Engineer: The target is 3-demethylubiquinone-9 3-methyltransferase from Hyphomicrobiales.

Target sequence: MKVLANIDFDGDCREAFTSYAEIVGGEIKAMISHRDMPGMAGDVQEDQKDRIIHAWIDIGDQALMGQDMQDFSGRKGMGVTVAADTKDEAKRIFDALADGGSVQIPFGEQPWSKGFGLLNDRWGVTWVIDTADAA

Starting nanobody, numbered sequentially: EVQLQASGGGLVQPGGSLRLSCAASGITSDIIGMSWYRQAPGKQREVVATIFARGITLYQDSVEGRFTISRDMAKNTVYLQMNSLKPEDTAVYFCNALVVDSDGKEYWGQGTQVTVSS

A model of the two together, with the target as the first chain:
């Protein structure tokens, strides 16, 4: 059994997933648009052909999936947690994801973590950034 | 090693139906998508239908509304229900799996012949 998350976007999937792979050191294994599937059924207008049908990033032995959802209505009550191996790495990831977004909890020490933060990135995805090292 | 085994082809009258199946074995990584392709005599192999890991399906325009791709995730098996068959659907049908690994490899099954003739 595998459990994989899927993150829906409204046209930003390619940009977001390309950025995520770079920031967390992942590999893009799929980034398939309607344009990549010529002759396949669907009443897709030219300005919609670059929307992503399916995206897949490998991150070590884990993965994230994504798409540009036709009836996108936003995200509520969900997010992605990254527990980086070191505080310095967690800080770098936090700062990179927060660029162009908003910070809910600034990255810093907490009673339960030597480095923790909460942010919404510029595409509206919520991230919890934590440090895996013992406090 | 990944192996794909396609079956269910045959001879059928125009307007008839067939159901193809393709069982994948030896899968040690996640499957990004599975597809059916076909190759008619003297033609290049073409994609007919695709189903992605999250369940999204796409169809070639000429088969949309007549063919349905589906899957059984527990068995790593993909199916193609072919209805309202036409002589131009005559081809060898192949299944394909795109599997997540370091090389992004595609795997192909042996073909199954579909013949639509009176």
């Amino acid at each position: 059994m595998k459990v994989l998350a899927n993150i829906d976007f409204d046209g930003d999937c390619r940009e977001a997933f390309t950025s995520y792979a770079e920031i967390v050191g992942g590999e893009i294994k799929a980034m398939i648009s309607h344009r990549d599937m010529p002759g396949m059924a669907g009443d897709v207008q030219e300005d919609q052909k670059d929307r992503i049908i399916h995206a897949w990033i490998d991150i070590g032995d884990q993965a994230l999936m994504g798409q540009d959802m036709q009836d996108f209505s936003g995200r509520k009550g969900m997010g992605v947690t990254v527990a980086a191996d070191t505080k310095d790495e967690a800080k770098r990831i936090f700062d990179a994801l927060a660029d162009g977004g908003s910070v809910q909890i600034p990255f810093g020490e907490q009673p339960w973590s030597k480095g923790f933060g909460l942010l919404n990135d510029r595409w509206g995805v919520t991230w919890v950034i934590d440090t895996a090292d013992a406090a | 090693e990944v192996q794909l085994q396609a079956s269910g082809g045959g001879l059928v009258q125009p307007g008839g139906s067939l159901r193809l199946s393709c069982a994948a074995s030896g899968i040690t990584s996640d499957i990004i998508g599975m597809s059916w392709y076909r190759q008619a005599p003297g033609k290049q192999r073409e994609v007919v239908a695709t189903i992605f890991a999250r369940g999204i399906t796409l169809y070639q325009d000429s088969v949309e509304g007549r063919f349905t791709i589906s899957r059984d995730m527990a068995k790593n098996t993909v199916y193609l229900q072919m209805n309202s068959l036409k002589p131009e659907d005559t081809a060898v049908y192949f299944c394909n799996a795109l599997v997540v690994d370091s090389d992004g490899k595609e795997y192909w099954g042996q073909g199954t012949q579909v013949t639509v003739s009176s």

Analyst: All structures and binding effects here are computed, not measured, and may be mistaken.

Engineer: What does D30T in the nanobody's CDR1 do?

Analyst: Predicted affinity is far lower. Asp30 forms a salt bridge with target Lys2 and rests against target Trp56, whereas the mutant has no reliable placement. Threonine is uncharged, so losing that ion pair is a plausible cause.

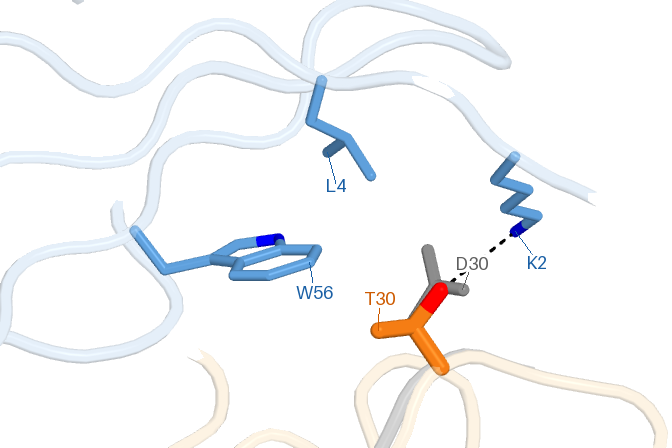
D30T beside target Lys2, Leu4 and Trp56, with the old side chain gray, the new one orange and target residues blue. In every panel, a dashed line is a polar contact in that particular model; the description keeps to bonds found in a majority of the models.

Engineer: And T50D, in CDR2?

Analyst: It scores far below the parent. Thr50 only grazes target Met37 and Met40, and with aspartate no convincing complex emerges. A charge is probably costly beside these nonpolar side chains.

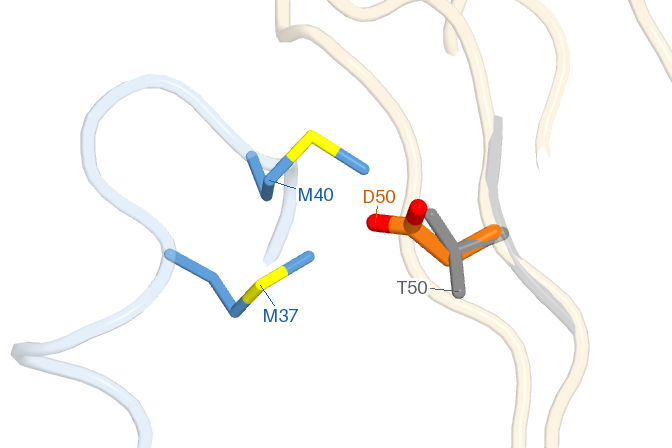
T50D overlaid on the parent's pose, near target Met37 and Met40.

Engineer: What about R54S in the same loop?

Analyst: This mutant is a better predicted binder and becomes the parent. Arg54 hydrogen-bonds to target Asn6 and Gln67 and pairs with target Asp8, while serine just brushes the target's Asn6, His54 and Met65. The contacts don't explain the gain, though confining a long, flexible arginine may cost more than its bonds repay.

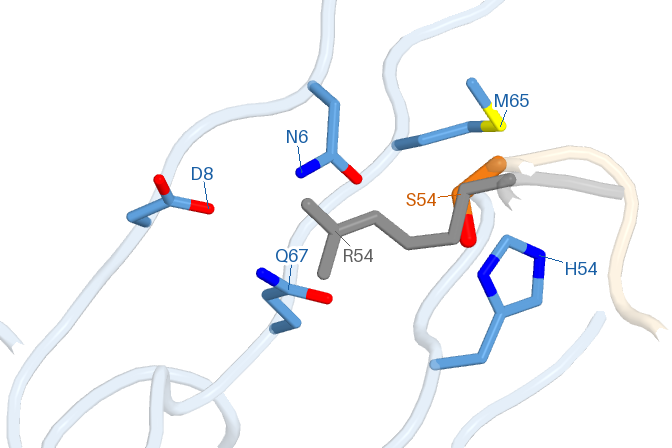
R54S with target Asn6, Asp8, His54, Met65 and Gln67.

Engineer: How does F52I fare, also in CDR2?

Analyst: It is far inferior by the score. Phe52 lies against the target's Ile32, Met37, Ile53 and His54, and the isoleucine mutant finds no dependable binding position. Both residues are hydrophobic, so this patch seems to need the breadth of a flat ring.

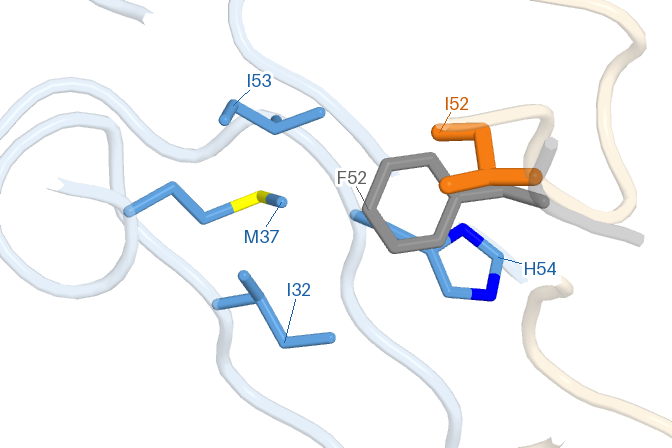
F52I with target Ile32, Met37, Ile53 and His54.

Engineer: What happens with D30R?

Analyst: Predicted affinity falls sharply, and the docking becomes uncertain. Arginine replaces the acidic partner of target Lys2 with a positive charge, likely turning attraction into repulsion. Together with the threonine result, this suggests the acid matters.

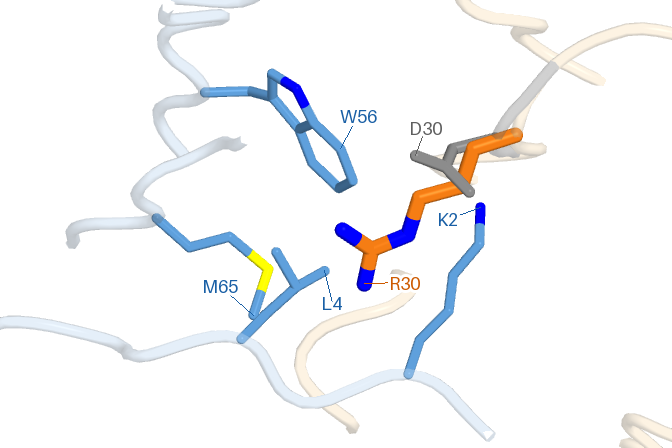
D30R overlaid on the parent's pose, near target Lys2, Leu4, Trp56 and Met65.

Engineer: And D101R, in CDR3?

Analyst: That is a much poorer predicted binder. Asp101 has no consistent target contact in the parent, yet the mutant cannot be placed with confidence. The contacts offer no explanation; an altered loop shape is one possibility.

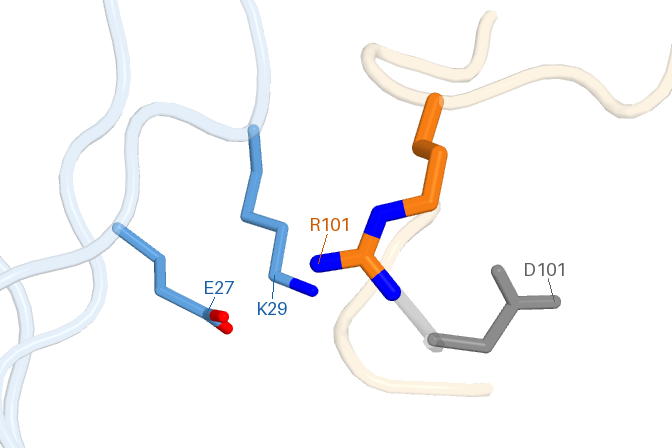
D101R overlaid on the parent's pose, near target Glu27 and Lys29.

Engineer: What does V100A do next door?

Analyst: It scores above the parent and is carried forward. Alanine touches target Lys29 and Trp56, just as valine does. With the partners unchanged, I can only infer that a smaller, unbranched side chain fits more comfortably against them.

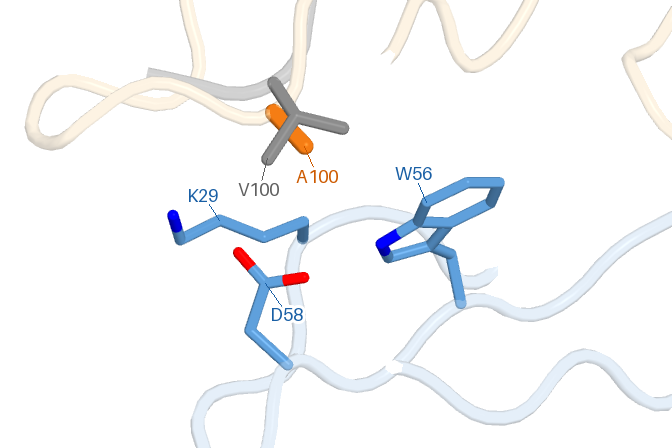
V100A with target Lys29, Trp56 and Asp58.

Engineer: How about Y59R, in CDR2?

Analyst: Predicted affinity is about the same, so the parent keeps Tyr59. Both residues make a backbone-to-backbone hydrogen bond with target Ala41. That bond needs no particular side chain, which may explain the tolerance.

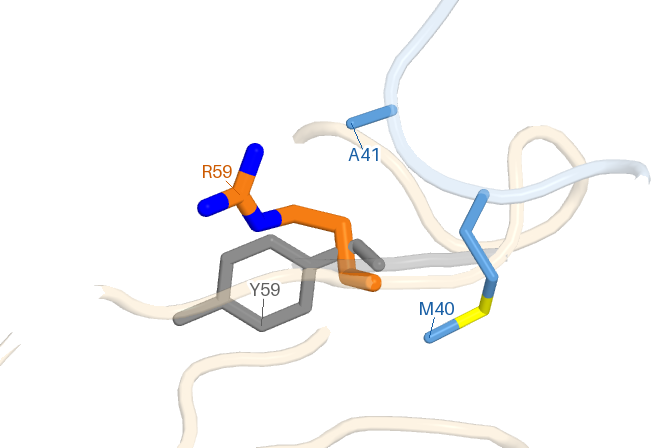
Y59R with target Met40 and Ala41.

Engineer: Suppose D30Y, F52S and Y59D come together?

Analyst: The mutant scores far below the parent, with no trustworthy pose. It removes the acid facing target Lys2 and the ring against target Ile32, Met37, Ile53 and His54, and changes the residue bonded to target Ala41. Earlier mutants make the first two suspect, but the effects cannot be separated.

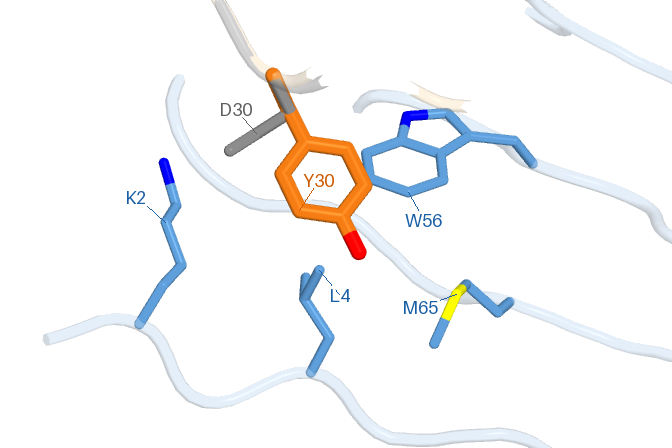
D30Y overlaid on the parent's pose, near target Lys2, Leu4, Trp56 and Met65.

Engineer: What about S102R, in CDR3?

Analyst: It is level with the parent by the score and is not kept. Serine and arginine both only skim target Lys29, so the added bulk and charge presumably stay mostly outside the interface.

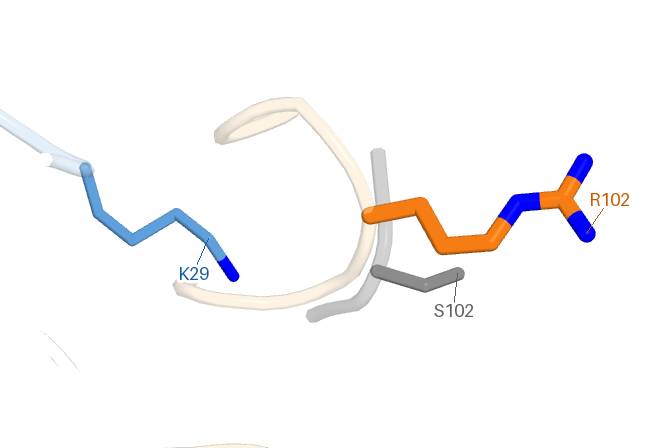
S102R with target Lys29.

Engineer: And D30I with the CDR3 mutations L98W and A100H?

Analyst: Predicted affinity is much lower. Ile30 touches target Lys2, Leu4 and Trp56 but cannot form the salt bridge. Trp98 presses on target Ile32, which leucine only grazes, and His100 hydrogen-bonds to target Trp56 while leaving target Lys29.

Elsewhere, nanobody Ile32 shifts from target Lys29 and Ala30 to target His54. Nanobody Thr50 loses target Met37, while nanobody Ser54 and Ile56 settle against target Gln67 and Ile53, respectively. The added bulk may displace the binder, but no single mutation can be blamed.

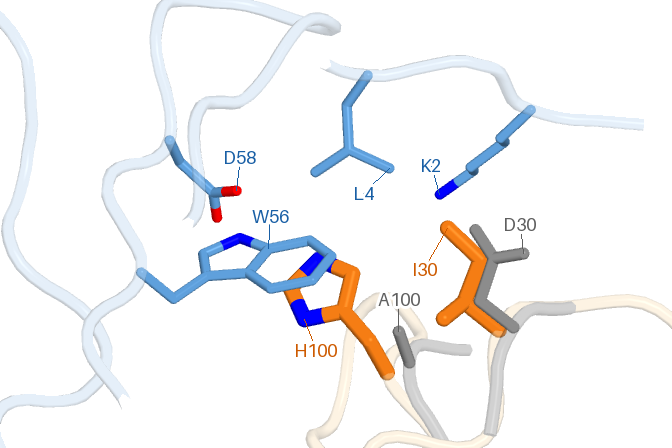
A100H and D30I, with the parent overlaid on the mutant's pose, near target Lys2, Leu4, Trp56 and Asp58.

Engineer: What does L58Y do in CDR2?

Analyst: It is a poorer predicted binder. Leu58 nestles against target Met37, Met40 and Ile53; tyrosine keeps Ile53 and reaches target Ala41 but loses both methionines. Nanobody Phe52 also loses target Met37, and framework Asp61 comes close to the like-charged target Asp43. The larger ring appears to disturb the fit of the target's methionine-bearing loop.

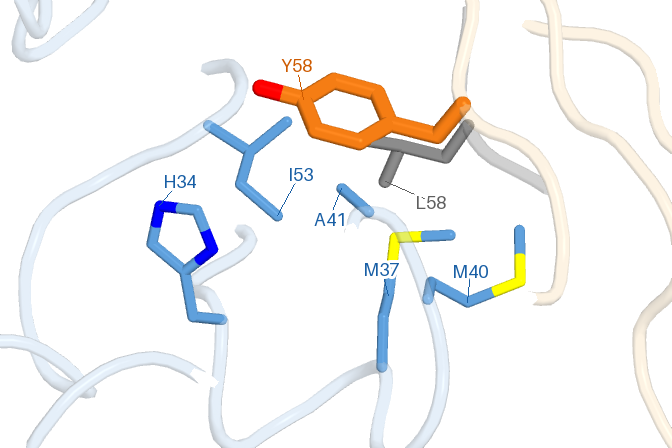
L58Y with target His34, Met37, Met40, Ala41 and Ile53.

Engineer: How do D30L, Y59F and L98F fare together?

Analyst: They are far inferior by the score, and no binding mode is credible. In the parent, Asp30 pairs with target Lys2, Tyr59 bonds to target Ala41, and Leu98 lightly contacts target Ala30 and Ile32. Losing the acid fits the earlier pattern, though either phenylalanine could contribute.

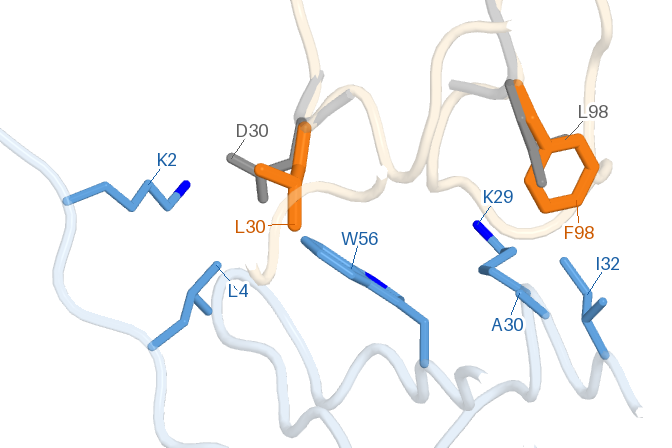
D30L and L98F overlaid on the parent's pose, near target Lys2, Leu4, Lys29, Ala30, Ile32 and Trp56.

Engineer: What about I56R and T57I in CDR2, plus S102G?

Analyst: Predicted affinity is higher, and all three enter the parent. Ile56 scarcely reaches target Ile53 and Gln67, whereas Arg56 lies against Ile53 and hydrogen-bonds to Gln67 and to the target backbone at Ile53 and Asp68. Position 57 makes no lasting contact before or after.

Gly102 gains a backbone hydrogen bond to target Lys29 as nanobody Asp101 loses one, and nanobody Ala100 leaves target Trp56. Arginine's reach and multiple donors offer an appealing explanation, but no mutant isolates its contribution.

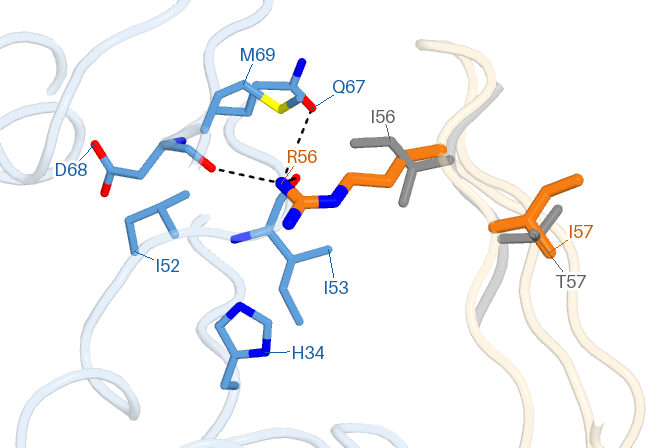
I56R and T57I with target His34, Ile52, Ile53, Gln67, Asp68 and Met69.

Engineer: And I32Y in CDR1, with F52Y and G104D in CDR3?

Analyst: This mutant scores below the parent. Tyr32 keeps target Ala30 and Trp56 but loses target Lys29. Tyr52 keeps target Ile53 and His54 but loses target Ile32 and Met37. Asp104 lacks even glycine's faint contact with target Lys29.

Nanobody Gly102 also loses its bond to that lysine, and nanobody Thr50 leaves target Met37. The interface seems to loosen in both regions, with the cause unresolved.

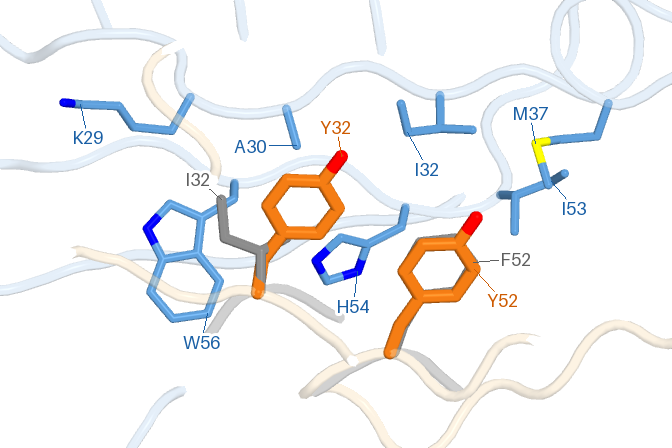
F52Y and I32Y with target Lys29, Ala30, Ile32, Met37, Ile53, His54 and Trp56.

Engineer: What does F52Y do alone?

Analyst: It scores about the same as the parent, so Phe52 stays. Tyrosine retains target Ile32, Ile53 and His54, though it and nanobody Thr50 lose target Met37, and nanobody Ala53 loses target Trp56. Keeping the ring seems sufficient, which points to I32Y, G104D or the combination as the previous mutant's problem.

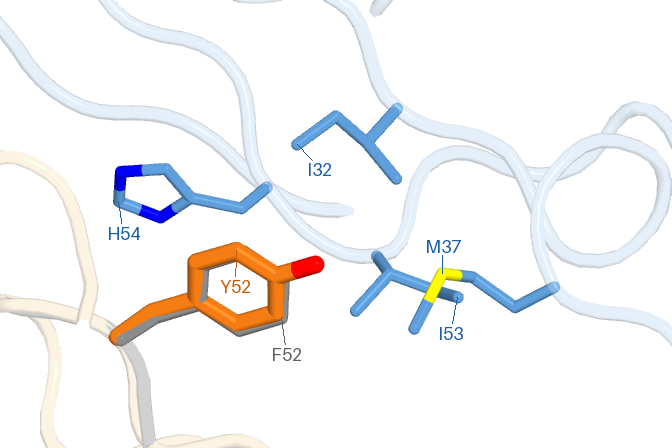
F52Y with target Ile32, Met37, Ile53 and His54.

Engineer: Which design comes out best overall?

Analyst: The one carrying R54S, I56R, T57I, V100A and S102G. It is a far better predicted binder than the starting nanobody, although its modelled interface is only moderately confident.

Its sequence: EVQLQASGGGLVQPGGSLRLSCAASGITSDIIGMSWYRQAPGKQREVVATIFASGRILYQDSVEGRFTISRDMAKNTVYLQMNSLKPEDTAVYFCNALVADGDGKEYWGQGTQVTVSS

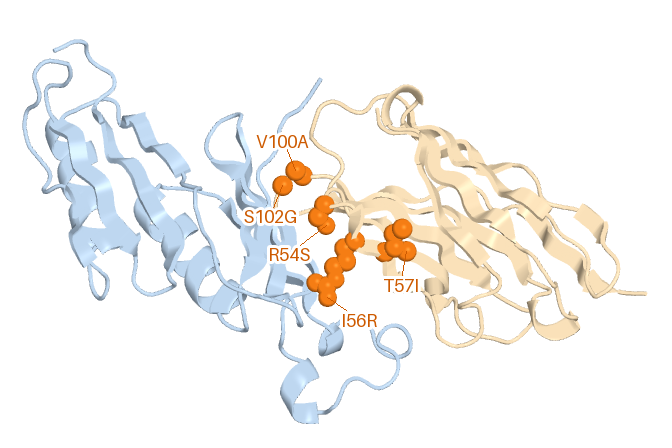
The final complex, with the target pale blue, the nanobody pale orange and side chains that differ from the start as orange spheres.

Engineer: So what does this target want from a binder?

Analyst: The predictions favor aspartate at nanobody position 30, facing target Lys2, and an aromatic ring at 52, over target Ile32, Ile53 and His54. They prefer leucine to tyrosine at 58, against target Met40 and Ile53, and small side chains at 54 and 100, beside target Met65 and Lys29, respectively.

Nanobody Ile32 covers target Lys29, Ala30 and Trp56, while framework Val47 and Asp61 engage the target loop around Met40. Arg56, bonding to target Gln67 and nearby backbone, is favored as part of a set with Ile57 and Gly102. Positions 59 and 102 each tolerate arginine.

The changes to avoid, by these predictions, are removing the acid at 30, giving up the ring at 52, placing aspartate at 50 beside the target's methionines, and swapping nanobody Asp101 for arginine.